Design review of a minibinder against a Photorhabdus cytoplasmic protein

The starting design is an 81-residue minibinder that meets its target, a cytoplasmic protein from Photorhabdus, mainly through its second and third helices.

Target sequence, possibly a single domain: MDNCPRCRFTEGSILLPEGYQEQTVNIIIAPDAPALNISRDQLVEGEDLSSYLTRQKGLLKNGLRDWQLLEEQPATLGDNLLQGTALLSRYRPKKGQQVYQYQAVFLLDEKKTLIFTLSSQQAFTDAQRQWLDDCLNSFHF

Starting binder: MRYYLILYEKDGKIKAVQKSENESLRDVRKRVGMKPGDKIALSAPVKEKLDDEILDSFARIWGAGSESLVMRILSPFLAYQ

Backbone model:
Amino acid sequence: MDNCPRCRFTEGSILLPEGYQEQTVNIIIAPDAPALNISRDQLVEGEDLSSYLTRQKGLLKNGLRDWQLLEEQPATLGDNLLQGTALLSRYRPKKGQQVYQYQAVFLLDEKKTLIFTLSSQQAFTDAQRQWLDDCLNSFHF
Amino acid sequence: MRYYLILYEKDGKIKAVQKSENESLRDVRKRVGMKPGDKIALSAPVKEKLDDEILDSFARIWGAGSESLVMRILSPFLAYQ
């Protein structure tokens, strides 16, 4: 029992019983801008970032109506601290609506990713994209 | 009226349904035919009622083992109150 891993959060930690998994998500909310989601994921055994992204795109394409990859480009986190990939995609959750999603995905180690996501019902403005870039550039450990 | 996205396990598969704030979880379990031992995987408030198609999408992706991806695609629909 006491050898079980712990789920850690800002105020402390609790035991994470065997067989349980945890997901930590930070949400930064702005009154006139898309919320910033900071999330984590794990690579499947033998995956690298490229194959992880291929699997994620497959899940999105098969799972979401009219999902479409619009942009894919290299990205950096902090002052060249981590390397990753940014994806811009779009899908249609229902008739007459679209959701644009911008995801910047970084490897923390060979098994874990750190992911920054914006979502909007309208195409992102240059200011919103610059704001995300500024947030990413401000990262430090 | 506040609605909640419910992801639940039934017969070993992940499914999705919505409940209004006026329904209890017991009402939902009865309505969707959950048995004792079937589990709720997620209950999250949403800004507005969701279409069945997007609910099915969340269930499929979650059931394929990508809970992190669901949390990312679900984000714009959540009520943060």
């Amino acid at each position: 029992m006491d050898n079980c891993p712990r789920c850690r959060f800002t105020e402390g930690s609790i035991l994470l019983p065997e067989g349980y998994q945890e997901q930590t998500v930070n949400i930064i909310i702005a009154p006139d801008a898309p919320a910033l989601n900071i999330s984590r994921d794990q690579l499947v055994e033998g995956e690298d970032l490229s194959s992880y992204l291929t699997r994620q795109k497959g899940l999105l394409k098969n799972g979401l109506r009219d999902w479409q990859l619009l942009e894919e480009q290299p990205a950096t986190l902090g002052d060249n601290l981590l390397q990753g990939t940014a994806l811009l995609s779009r899908y249609r959750p229902k008739k007459g609506q679209q959701v644009y999603q911008y995801q910047a995905v970084f490897l923390l180690d060979e098994k874990k990713t750190l992911i920054f996501t914006l979502s909007s019902q309208q195409a992102f403005t240059d200011a919103q994209r610059q704001w995300l870039d500024d947030c990413l550039n401000s990262f430090h450990f | 009226m506040r609605y909640y996205l419910i992801l639940y396990e039934k017969d070993g598969k992940i499914k999705a349904v919505q409940k209004s704030e006026n329904e209890s979880l017991r009402d939902v379990r009865k309505r969707v035919g959950m048995k004792p031992g079937d589990k709720i995987a997620l209950s999250a408030p949403v800004k507005e009622k969701l279409d069945d198609e997007i609910l099915d999408s969340f269930a499929r992706i979650w059931g394929a083992g990508s809970e992190s991806l669901v949390m990312r695609i679900l984000s714009p629909f959540l009520a943060y109150q």

Helix 2 of the binder lies along target G63, L64, R65 and P93. Helix 3 spans the target's strands and the helical patch at L59 and L60, and the binder's tail reaches target I27 and I29. All structures and effects here are computational: a prediction, not an assay, decides each outcome. Each variant is built on, and compared with, the working design, the best one so far. Swaps are always in the binder.

1. D51Y and Y80W change two loop residues: D51 rests against target K94, and Y80 against target I27 and I29. Carrying both, the binder is predicted to bind worse than the working design. The model cannot place it reliably, so there are no new contacts to read. Added aromatic bulk may fit poorly at either site.

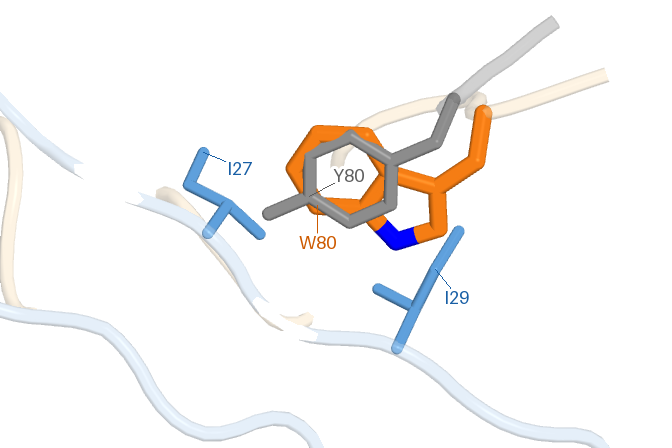
Y80W beside target I27 and I29, with the old side chain in gray, the new one in orange and target residues in blue. These views use one predicted model apiece and draw its polar contacts as dashes; the discussion ignores those that don't recur across predictions.

2. S57N, R60N and R72Y come together. Binder S57 and R60 hydrogen bond to the backbone of target G63. Binder R72 forms a salt bridge with target D41, hydrogen bonds to target Y52, Q56, Q101 and Q103, and packs against target S39 and I115. Versus the working design, this variant is probably a far weaker binder. Its position is uncertain. Tyrosine cannot supply arginine's charge or its fan of hydrogen bond donors, a plausible cause, though the helix 2 swaps may contribute.

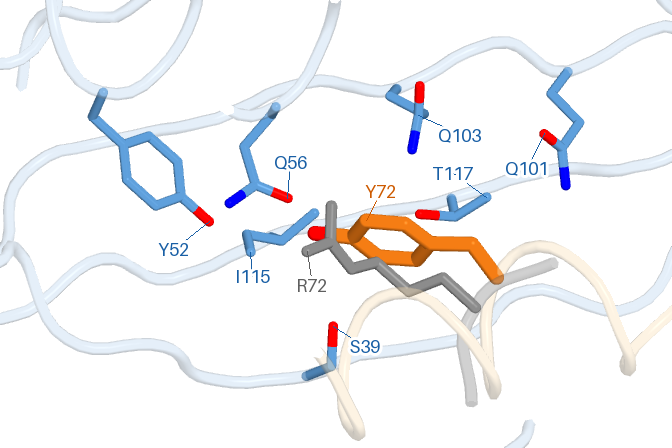
R72Y among target S39, Y52, Q56, Q101 and Q103.

3. E48P, D51T and I61N replace a residue that grazes target K94 and Q97, another resting on K94, and an isoleucine packed against target G63 and L64. All told, the variant is expected to bind much more weakly. No dependable pose emerges. Asparagine may spoil a nonpolar contact, or proline may distort the loop.

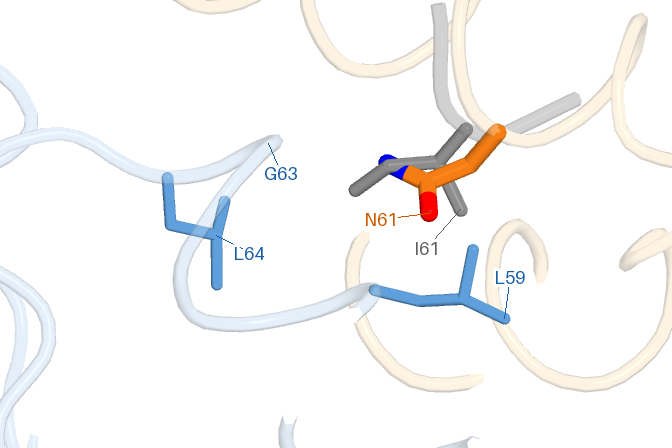
I61N near target L59, G63 and L64.

4. This variant combines I61V, S66E and E67K. Binder I61 touches target G63 and L64, while S66 only brushes target Q56 and L59, and E67 target Q21. In silico, the swaps should lower affinity. Binder E66 gains a salt bridge with target R55 and a hydrogen bond to target Q56, and K67 bonds to target Q21. However, E66 also sits near the like-charged target D41, and the shorter V61 loses target L64. Those costs may outweigh the added polar contacts.

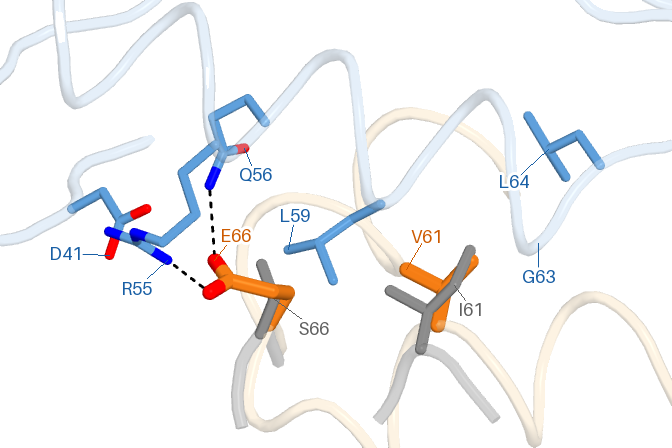
S66E and I61V with target D41, R55, Q56, L59, G63 and L64.

5. Consider E53D with R72L. Binder E53 pairs with target R65, and R72 holds the polar network around target D41. Relative to the working design, predicted affinity is sharply lowered, and the binder finds no settled placement. E53D keeps its charge, whereas leucine can make none of arginine's side-chain bonds, so R72L is the likelier cause.

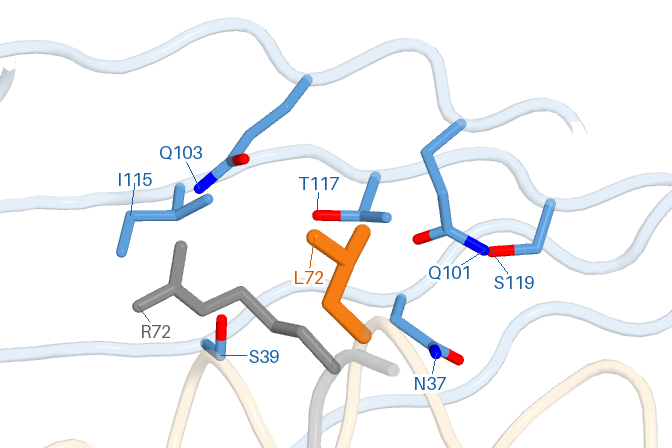
R72L among target S39, Q101, Q103, I115 and T117.

6. E53L alters the glutamate that packs against target R65 and forms a salt bridge with it. Carrying E53L, the binder is modelled to bind about like the working design, and the swap is not kept. Leucine still lies against the arginine, so packing may be all this position needs. The dispensable salt bridge also points further toward R72L in variant 5.

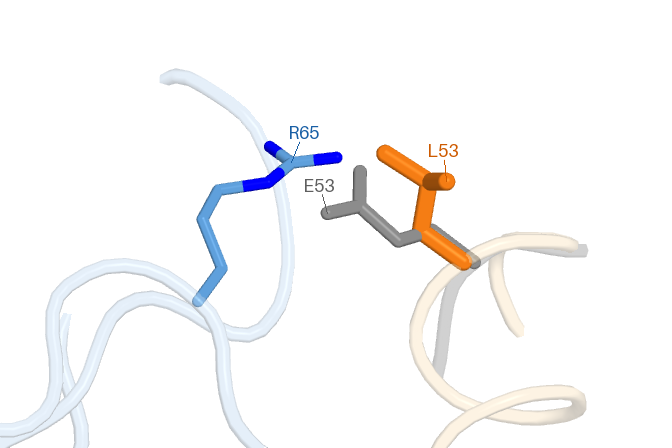
E53L next to target R65.

7. A64I and S68Y enlarge two small residues. Binder A64 scarcely reaches target L59, while S68 hydrogen bonds to the backbone of target R40 and sits against target D41. Versus the working design, this is probably a much weaker binder. The model offers no trustworthy arrangement. Either larger side chain could hold the helices off the surface.

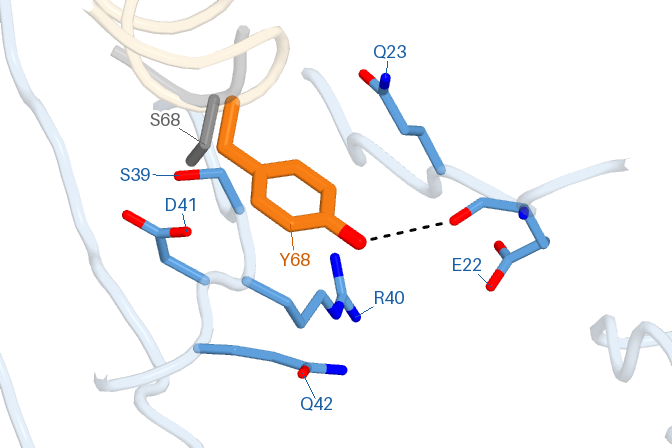
S68Y near target Q23, S39, R40 and D41.

8. S68E changes only that serine, the partner of target R40 and D41. All told, the variant is predicted to bind more weakly. Glutamate hydrogen bonds to target S39, but gives up the R40 backbone bond and brings negative charge close to target D41. The site seems to suit a short, neutral side chain.

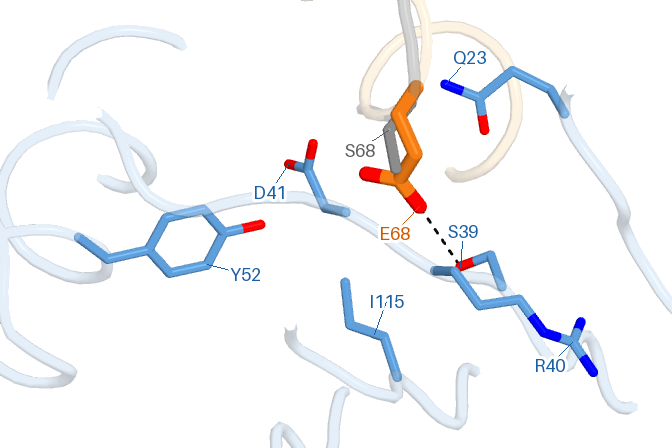
S68E near target S39, R40 and D41.

9. I73L changes a helix 3 residue that packs against target L64. In silico, it should raise affinity, and this variant becomes the working design. Leucine keeps target L64 and also reaches target L60 and Y91. The two side chains are the same size, but leucine branches farther from the backbone, which probably fills this hydrophobic patch better.

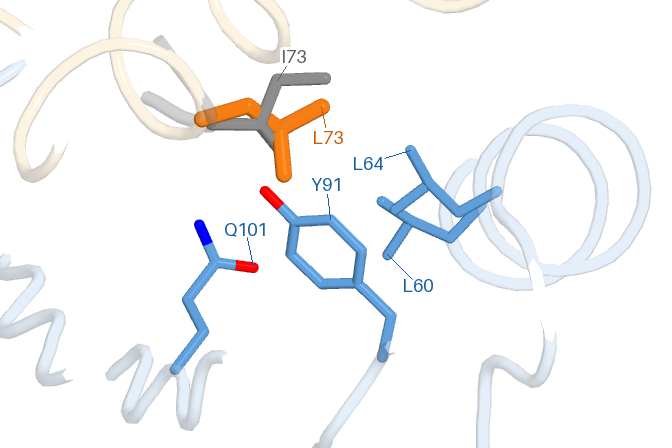
I73L among target L60, L64 and Y91.

10. Consider D51V, R72Y and Y80R. Binder D51 touches target K94, R72 bonds to target D41, Q56 and Q103, and Y80 covers target I27 and I29. Computed affinity falls steeply, with no credible pose. Losing R72 again is the main suspect, although a charge on the isoleucine patch could also hurt.

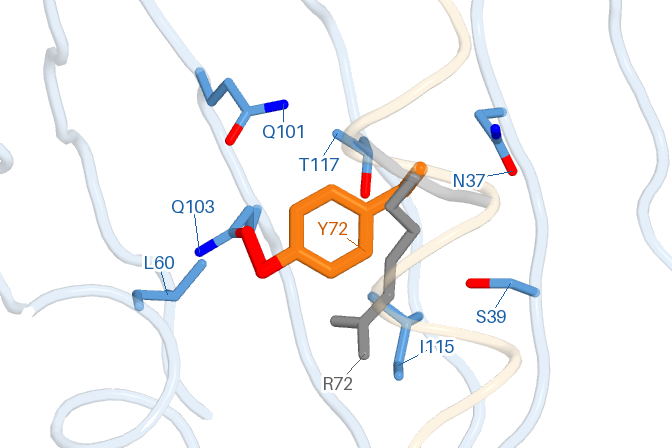
R72Y among target S39, Q101, Q103, I115 and T117.

11. I54T and F77H change two residues that pack against target P93, while L73I restores isoleucine at the patch of target L60, L64 and Y91. Carrying all three, the binder is predicted to bind far worse. Binder T54 hydrogen bonds to the target P93 backbone and H77 to target Y91, but I73 stops packing against target L60 and Y91, and binder R72 loses its salt bridge. Undoing variant 9 presumably explains part of the drop, and the new polar bonds seem poor substitutes for nonpolar packing.

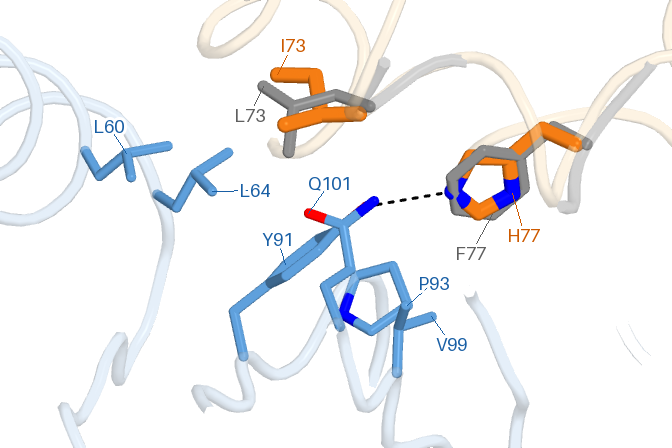
L73I and F77H with target L60, L64, Y91 and P93.

12. A44V, M71L and S75Q come together. Binder M71 lies on target V25; neither A44, in strand 3, nor S75 makes a steady target contact. Versus the working design, this is probably the stronger binder, and all three swaps are carried forward. Binder L71 touches target Q23 as well as V25, and Q75 packs against target I27 and N37, hydrogen bonding to the latter. V44 still makes no steady contact, and binder R60 loses its bond to target G63. Wider coverage by helix 3 is the likely benefit, though no single swap can be credited.

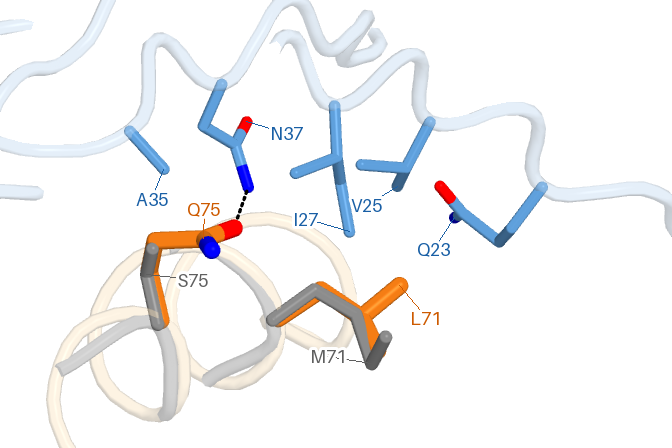
M71L and S75Q with target Q23, V25, I27 and N37.

13. E67P changes a residue at the start of helix 3 that only skims target Q21 and Q23. All told, the variant is expected to bind about the same, so the working design stands. Proline settles against target Q23. It is often tolerated in a helix's first turn, and this contact appears peripheral.

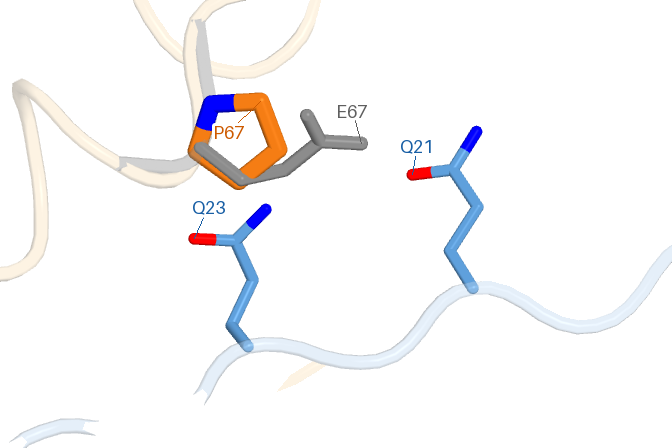
E67P near target Q21 and Q23.

14. S68K replaces the serine that bonds to the target R40 backbone beside target D41. In silico, it should lower affinity greatly. Lysine lies against target Q23 and D41 but forms no salt bridge, and the backbone bond disappears. Binder R72 also loses its salt bridge to target D41, and L71 leaves target V25. Since both charges fare badly here, length and the lost bond are the likely shared problem.

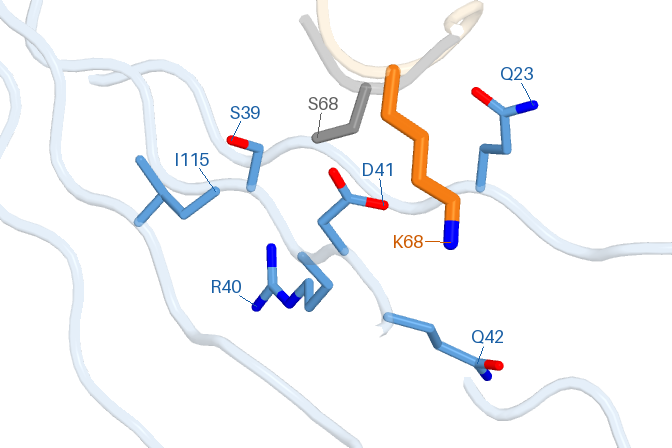
S68K near target Q23, R40 and D41.

15. Consider D51E, which lengthens the acid resting on target K94. Predicted affinity is neither clearly raised nor lowered, and the swap is dropped. Glutamate makes the same contact, suggesting that this loop has room for the extra carbon but no use for it.

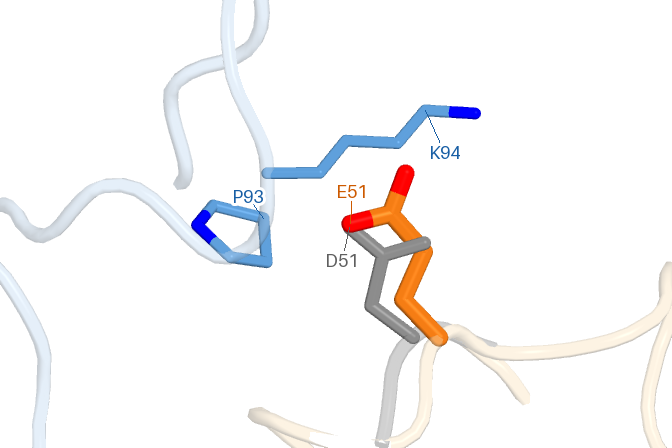
D51E beside target P93 and K94.

16. I54L and Y80L change the residue packed against target P93 and the one covering target I27 and I29. Carrying both, the binder is predicted to bind better, and this becomes the working design. Each leucine keeps its predecessor's partners, while binder F77 gains target V99 and R72 slips off target T117. A subtly better fit is plausible, but the contacts do not show which swap helps.

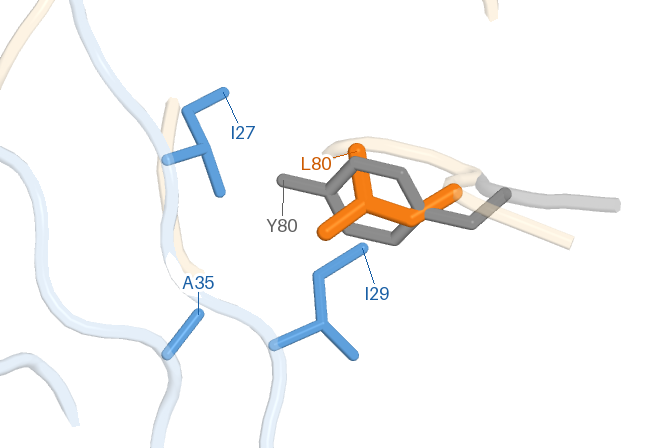
Y80L beside target I27, I29 and A35.

17. L71N changes the leucine lying on target Q23 and V25. Versus the working design, the variant is probably the weaker binder, and it is not kept. Asparagine hydrogen bonds to target Q23 but leaves V25, and binder L80 loses target I27. Nonpolar contact appears to be worth more here than the added bond.

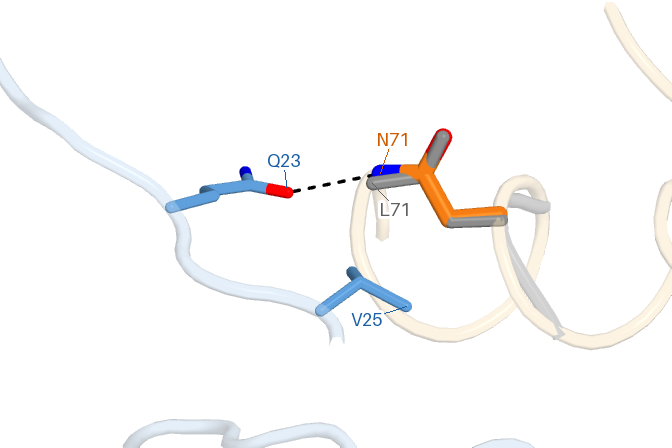
L71N near target Q23 and V25.

The best design overall is variant 16, carrying A44V, I54L, M71L, I73L, S75Q and Y80L. It is predicted to bind far better than the start, with a confidently modelled interface.

Final binder: MRYYLILYEKDGKIKAVQKSENESLRDVRKRVGMKPGDKIALSVPVKEKLDDELLDSFARIWGAGSESLVLRLLQPFLALQ

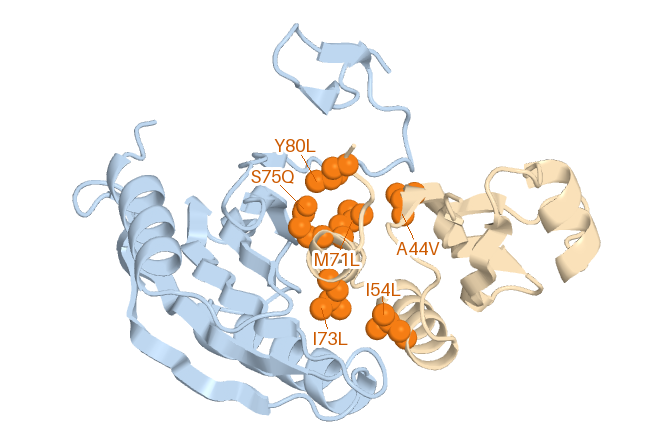
The final complex, with the target in pale blue, the binder in pale orange and side chains that differ from the start as orange spheres.

The predictions favor a polar core on helix 3: arginine at binder position 72, bonded to target D41, Y52, Q56 and Q103, and a small serine at 68 against the target R40 backbone. R72 is never swapped alone, but every variant lacking it fares far worse. Around that core they favor nonpolar packing, with binder leucines at 73 on target L60 and L64, at 71 on V25, at 54 on P93 and at 80 on I27 and I29. Binder F77 on target P93 and V99, and Q75 bonded to target N37, extend the surface, though their individual worth is untested. Binder positions 51, 53 and 67 tolerate the single swaps tried without gaining from them. The predictions argue against long side chains at 68, extra acids near target D41, and trading hydrophobic contact for isolated hydrogen bonds.